Target: a bacterial DUF3489 domain-containing protein.

Target sequence: MASEKIEVENVNHPGKTNRVDAAKYRAARAAMLKLLPKKAPGMTQHEMMVAMRDALPESLFPGTTTSWWMKTVQLDLEAKGLVVREATKPLRWRKK

Starting minibinder: MKKFKELSPEEQYVYAMREIYELARKTRGMSLEERRKLVKAKVRYYKRLSKKYGGQAGFFDEVEESVDDLIDEVDQ

Folding the sequences together gives this model.
Amino acid sequence: MASEKIEVENVNHPGKTNRVDAAKYRAARAAMLKLLPKKAPGMTQHEMMVAMRDALPESLFPGTTTSWWMKTVQLDLEAKGLVVREATKPLRWRKK
Amino acid sequence: MKKFKELSPEEQYVYAMREIYELARKTRGMSLEERRKLVKAKVRYYKRLSKKYGGQAGFFDEVEESVDDLIDEVDQ
């Protein structure tokens, strides 16, 4: 039985989508939306990666694969306007 | 170790980022300009590999834009 796929966007490549595992995407999306603050300036990429790794189950995200899923979800939600990057140094992300 | 083409897109990204951070660390003592050049070249190398072997090459564009931040991070 093939696993369900879902299309995701990348804010840096408008109009292009990729298909990813739906169960992994949904788990990563829920985790990111829970950890990101709404108040500026938000979290750095490193802070998000650490928090996501702590939040996501090893059985679904073996090894350190969470960083790929963190990036996948972040770029998709940013394309959809649910996540905003702040032009701090380093860059930070928050919920809109 | 597995060949890069045998890695999943997730594994490719993890491997590439580890190598990029390691280069940033190894180049401590060089000027920022030299470190930036070397680290950007490695990011571009992994973008090409990811594109060749079906990974998410577009993720590396953002990494390339963030090289100065990455260098600052490893110097902390």

All structures and outcomes described here are computed predictions, and none has been measured in an experiment.

## Step 1: D69V

What does the swap D69V do in the binder's third helix?

Prediction: The effect is negative. Binder D69 forms a salt bridge with target K89 and rests against P90. Valine cannot pair with the lysine's charge, which may be why the variant has no reliable placement on the target. The starting sequence remains the working design.

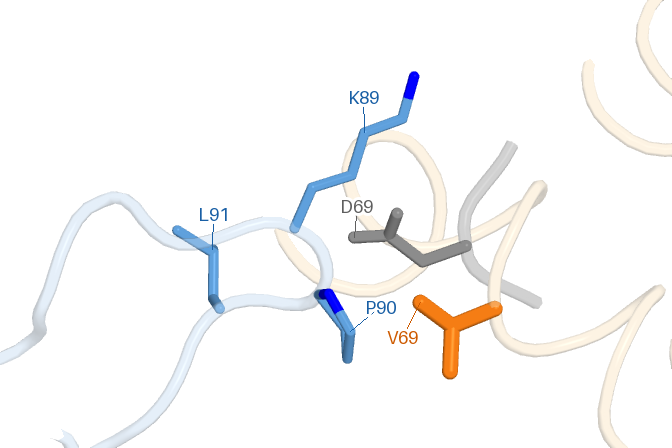
D69V beside target K89, P90 and L91, with the old side chain in gray, the new one in orange and target residues in blue. Throughout, dashed lines are the polar contacts of just the one model drawn; the text goes by what most predictions agree on, which may be fewer bonds.

## Step 2: Y13L/V14S/Q56E/F59E

How does the binder fare with Y13L/V14S in its first helix and Q56E/F59E in a loop?

Prediction: Together they have a negative effect. Before the swaps, binder Y13, Q56 and F59 surround target W68, and binder V14 meets target T64. The variant's position is uncertain. Removing aromatic rings and adding charges around a tryptophan plausibly spoils the packing, though no swap can be singled out. None is kept.

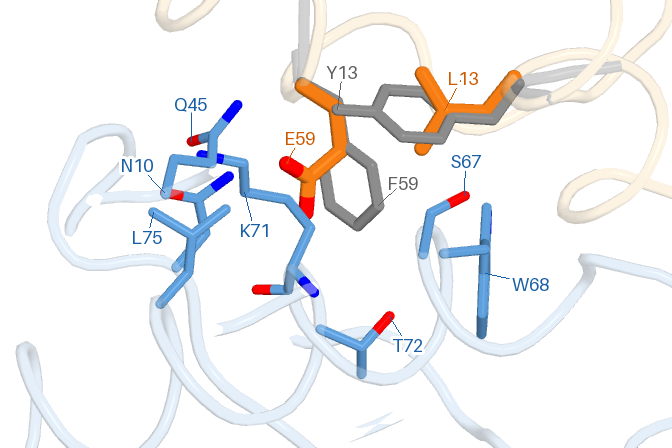
F59E and Y13L overlaid on the earlier pose, near target S67, W68, K71 and L75.

## Step 3: Y13F/V14A

What follows from Y13F/V14A, which trims neighboring side chains in the first helix?

Prediction: The effect is positive. Binder F13 keeps the tyrosine's contacts with target S67 and W68 and also reaches K71, while binder A14 still touches target T64. Elsewhere, binder E73 gains a hydrogen bond to target T44. A ring without a hydroxyl may better suit the tryptophan and the lysine's hydrocarbon stem. Both swaps enter the working design.

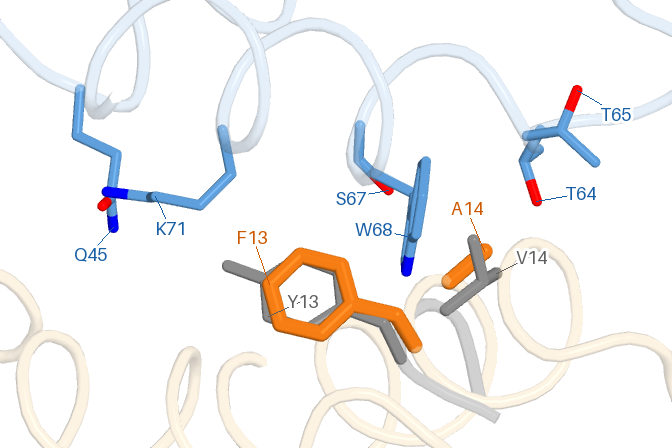
Y13F and V14A facing target T64, S67, W68 and K71.

## Step 4: P9D/E10L/A14L/E73N

What happens when P9D/E10L/A14L in the first helix comes with E73N in the third?

Prediction: A large negative effect results. In the working design, binder E10 lies against target T65, W68 and W69, and binder E73 hydrogen-bonds to target T44 and the H46 backbone. The variant finds no dependable pose. Disturbing those contacts or crowding target T64 with leucine could contribute, and the set is dropped.

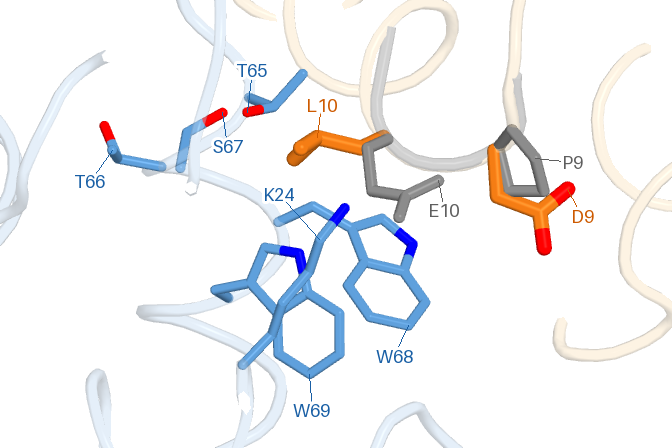
E10L and P9D superimposed on the earlier pose, beside target T65, W68 and W69.

## Step 5: D69N

Does D69N, an acid-to-amide swap in the third helix, help or hurt?

Prediction: Its effect is strongly positive. Like the aspartate in the working design, binder N69 touches target P90 and L91 and hydrogen-bonds to the L91 backbone. The differences lie elsewhere. Binder Y21 and E62 gain hydrogen bonds to target Q45 and N10, respectively, and binder D72 meets target K89, while contacts with target W69 and N18 lapse.

A neutral amide may sit against this loop more easily than a charge, while retaining the hydrogen bonding that valine lacks. D69N is carried forward.

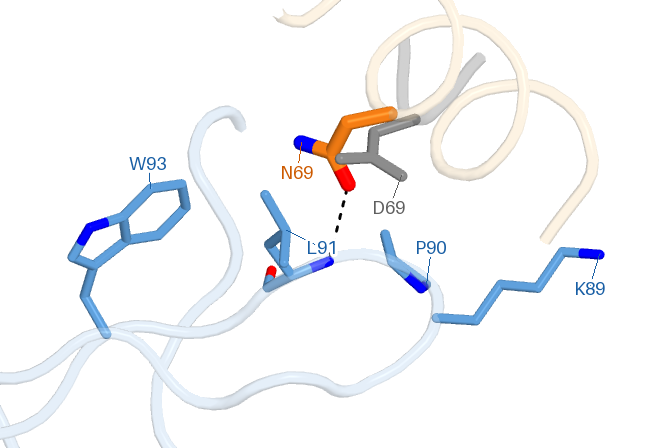
D69N alongside target K89, P90, L91 and W93.

## Step 6: F4Y/A14V/G58M/D72A

What comes of F4Y/A14V/G58M/D72A, spread across loops and the first and third helices?

Prediction: The combined effect is strongly negative. Binder Y4, like F4, has no lasting target contact. Binder V14 adds target T65, and binder M58 reaches target H13 and N18, but binder A72 loses target K89. Removing an acid beside that lysine may outweigh the added packing, although the swaps are not separated. The working design stands.

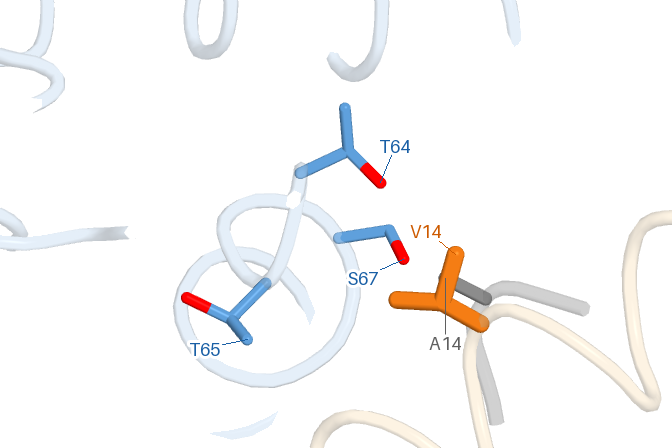
A14V next to target T64, T65 and S67.

## Step 7: E10D/A14L/F59Y/E73V

How does the design respond to E10D/A14L/F59Y/E73V, spanning the first helix, a loop and the third helix?

Prediction: The effect is large and negative. The binder adopts a different pose, with its residue 59 leaving target W68, K71, T72 and L75 for P62, G63 and T65. Binder V73 cannot reproduce the glutamate's hydrogen bonds to the backbone of target Q45 and H46, which may encourage the rearrangement. These swaps are discarded.

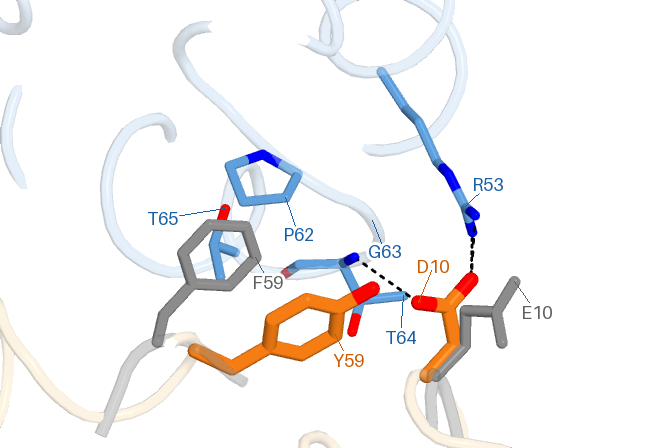
F59Y and E10D near target R53, P62, G63 and T64, with the old binder overlaid on the new pose.

## Step 8: Y21K

What does Y21K in the first helix do on its own?

Prediction: It has a strongly negative effect. Binder Y21 hydrogen-bonds to target Q45, whereas lysine finds no stable partner. The pose shifts, and binder E62, N69 and D72 lose contacts with target N10, L91 and K89, respectively. The rigid tyrosine may help orient this design, and it stays.

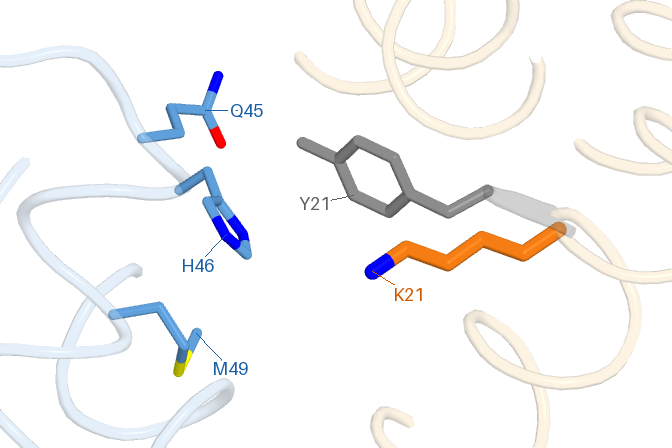
Y21K opposite target Q45, H46 and M49.

## Step 9: F13Y

What if F13Y restores the original hydroxyl in the first helix?

Prediction: The effect is negative. Either ring sits against target S67, W68 and K71, so the local contacts do not explain the result. Some packing is gained elsewhere, but the hydrogen bonds to target Q45 and N10 disappear. This isolated reversal suggests that phenylalanine contributes to the gain in step 3, and binder F13 is retained.

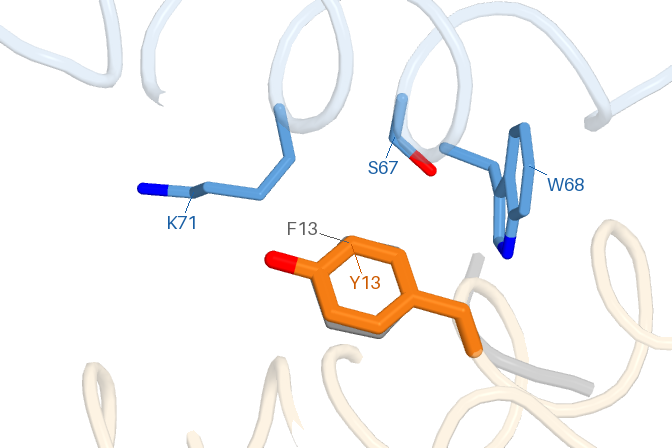
F13Y against target S67, W68 and K71.

## Step 10: F13Y/M30L/E62D/L70I

How does F13Y fare alongside the loop swaps M30L/E62D and L70I in the third helix?

Prediction: The set has a large negative effect. Shortening binder E62 trades its hydrogen bond with target N10 for one with N12, plus salt bridges to K71 and R85. Binder residue 13 keeps its partners, while residues 30 and 70 still make little or no contact. The contacts do not account for so large a setback, and nothing is kept.

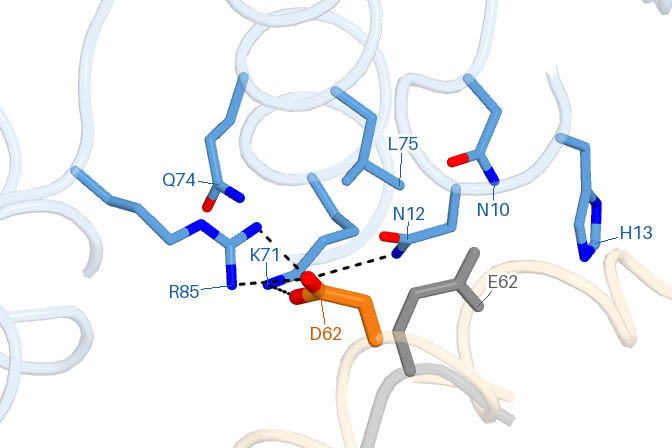
E62D among target N10, N12, K71 and R85.

## Step 11: P9I/F59W/E62Y/D72W

What is the result of P9I/F59W/E62Y/D72W, which enlarges side chains in the first helix, a loop and the third helix?

Prediction: The effect is strongly negative. Binder F59 normally nestles among target W68, K71, T72 and L75, while binder E62 and D72 meet partners that include target N10 and K89. Larger rings may crowd these sites, but the variant cannot be placed reliably enough to tell. The working design is unchanged.

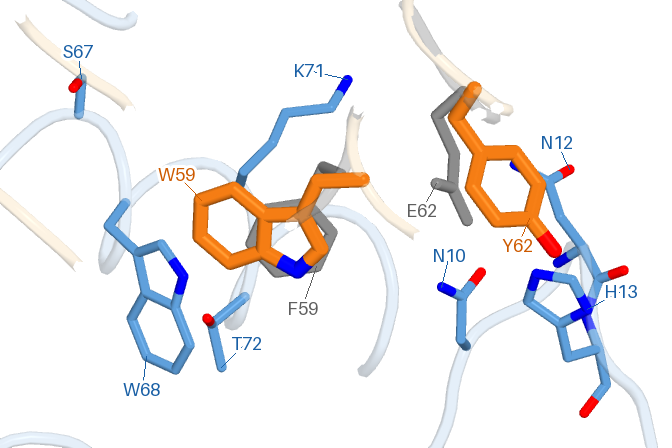
E62Y and F59W mapped onto the earlier pose, near target N10, N12, W68 and K71.

## Step 12: F13Y/G58M

What does pairing F13Y with the loop swap G58M bring?

Prediction: A negative effect, as with F13Y alone. Binder M58 touches target H13, where glycine has no lasting contact, and binder E62 gains salt bridges to target K71 and R85. The hydrogen bonds to target Q45 and N10 are again lost. Methionine apparently does not make up for the tyrosine, and the pair is set aside.

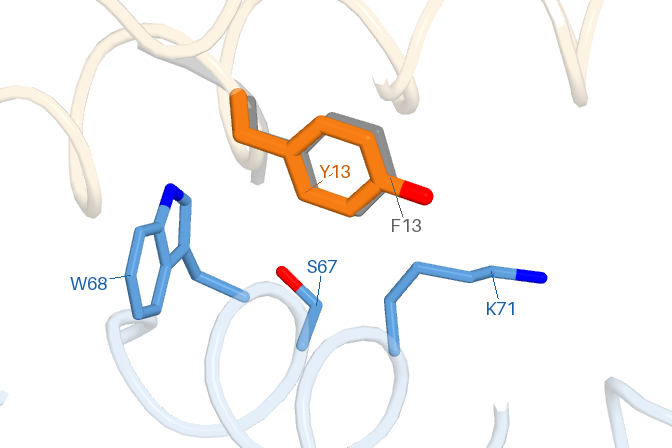
F13Y with target S67, W68 and K71 around it.

## Step 13: E10Y/E62H

What happens when E10Y/E62H puts rings in place of acids in the first helix and a loop?

Prediction: The effect is negative by a wide margin. Binder Y10 only grazes target G63 and T64, giving up T65 and W68, and binder H62 leaves target N10 for K71. As the pose shifts, binder F13 loses target W68 and K71. That disrupted packing is a plausible cause, and both glutamates stay.

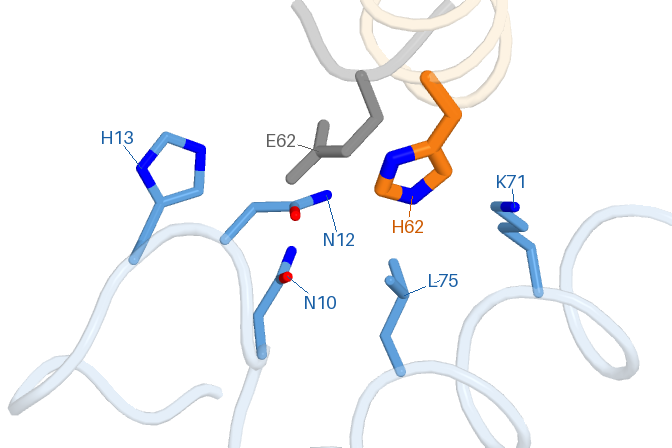
E62H near target N10, N12, H13 and K71.

## Step 14: Y21H

How does Y21H, with its smaller polar ring, affect the first helix's fit?

Prediction: The effect is strongly negative. Histidine does not keep the hydrogen bond to target Q45. The binder shifts, gaining packing on target W68 and N18, but its N69 loses hold of target L91. As with lysine, hydrogen-bonding ability seems insufficient without tyrosine's shape and reach. Binder Y21 remains.

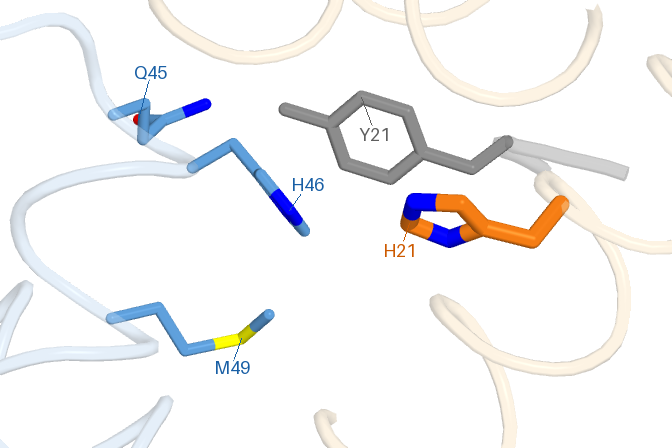
Y21H beside target Q45, H46 and M49.

## Step 15: E10P/E11D

What do the adjacent swaps E10P/E11D do near the start of the first helix?

Prediction: They have a large negative effect. Binder P10 still meets target T65 and W68, and binder D11 turns a glancing contact into a hydrogen bond with target T64. These contacts offer no explanation. Altered helix geometry or stability is one possibility, and neither swap is adopted.

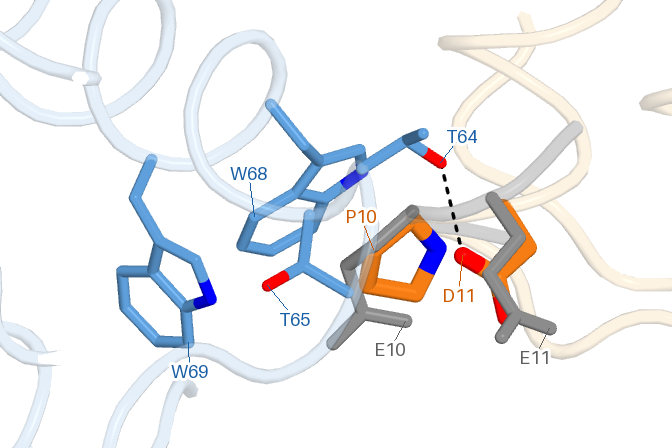
E10P and E11D by target T64, T65 and W68.

## Step 16: E11D/Y21V

Where does E11D/Y21V, also in the first helix, leave the design?

Prediction: The effect is strongly negative. Binder D11 only brushes target T65, and binder V21 loses the tyrosine's link to target Q45. Binder E62 gains a salt bridge to target K71 but releases N10. The pattern resembles the other Y21 swaps, although E11D may share responsibility. The working design is kept.

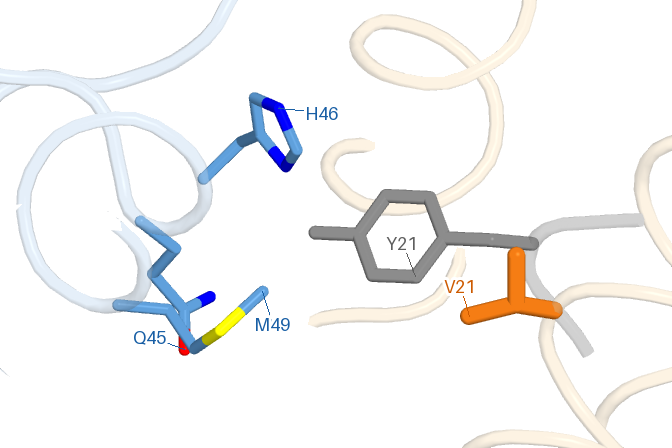
Y21V across from target Q45, H46 and M49.

## Step 17: E10D

What difference does E10D make by shortening a first-helix acid?

Prediction: The effect is large and negative. Binder D10 keeps the packing against target T65 and W68, and contacts are even gained elsewhere, so the interface gives no clear reason. Aspartate's shorter reach or weaker preference for helices may matter. Binder E10 stays.

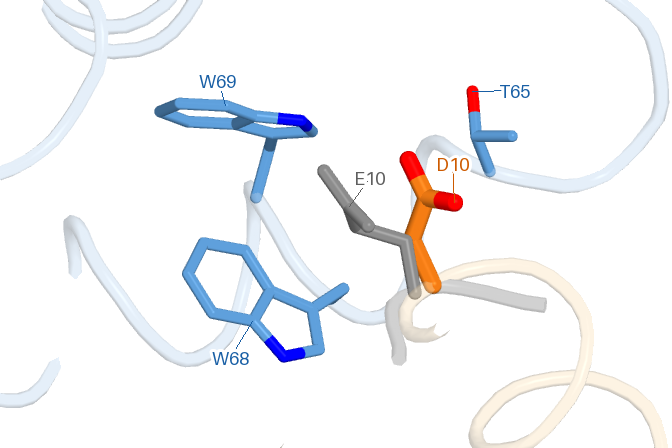
E10D next to target T65, W68 and W69.

## Step 18: Q56T/G58M/F59L/V63S

What follows when Q56T/G58M/F59L/V63S reworks the loop before the third helix?

Prediction: The effect is strongly positive. Binder positions 56 and 58, previously without stable partners, both engage. T56 packs against target W68 and hydrogen-bonds to it, while binder M58 lies on target N10 and H13 and bonds to N10 through its own backbone. Binder L59 keeps target W68 and K71 but gives up T72 and L75, and binder S63 stays off the interface.

Binder D61 also gains a hydrogen bond to target N12, and binder E65 forms a salt bridge with target R85 and touches L91. Binder Y21 and E62 lose their hydrogen bonds, and binder N69 leaves target P90. Smaller side chains at 56 and 59 may let the loop settle more snugly, but the credit belongs to the group, which joins the working design.

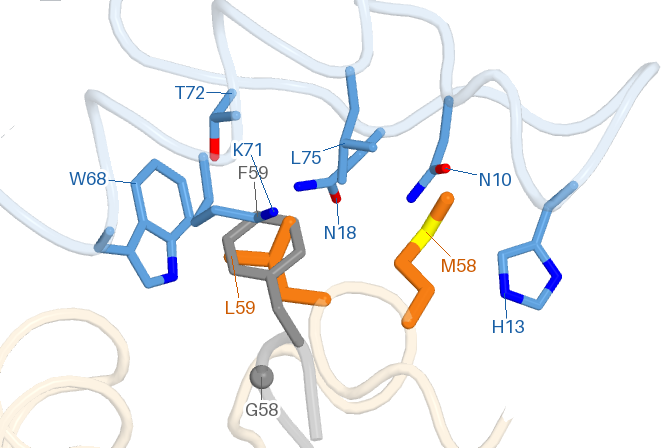
F59L and G58M among target N10, H13, W68 and K71.

## The resulting design

Which design comes out best?

It is the design from step 18, carrying Y13F/V14A/Q56T/G58M/F59L/V63S/D69N. Its predicted effect relative to the start is strongly positive, and its interface is modelled with confidence.

Final sequence: MKKFKELSPEEQFAYAMREIYELARKTRGMSLEERRKLVKAKVRYYKRLSKKYGGTAMLFDESEESVDNLIDEVDQ

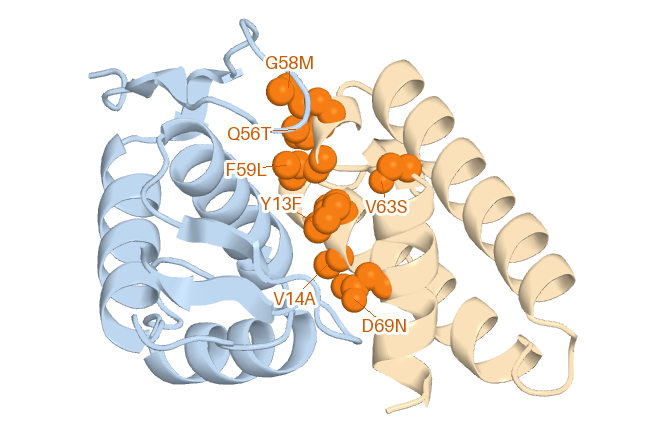
The final complex, with the target in pale blue, the binder in pale orange and side chains that differ from the start as orange spheres.

## What the target wants

What do the predictions favor in a binder?

They favor close packing around target W68, supplied by binder E10, F13, T56 and L59, with a small A14 against target T64. Single swaps support glutamate over aspartate at 10 and phenylalanine over tyrosine at 13. Binder A14, T56 and L59 are supported only in combination, as is M58, which covers target N10 and H13.

Along the third helix, they favor polar side chains: a neutral N69 at the backbone of target L91, and the acids E65, D72 and E73 facing target R85, K89 and the Q45–H46 backbone, respectively. Tyrosine is preferred at binder position 21 in every comparison, although its hydrogen bond is absent from the final complex.

The predictions disfavor valine at binder position 69, along with combinations that put acids at 56 and 59 or rings in place of the interface acids. Extra contacts alone are a poor guide, since several variants gain salt bridges or hydrogen bonds and are still predicted to fare worse.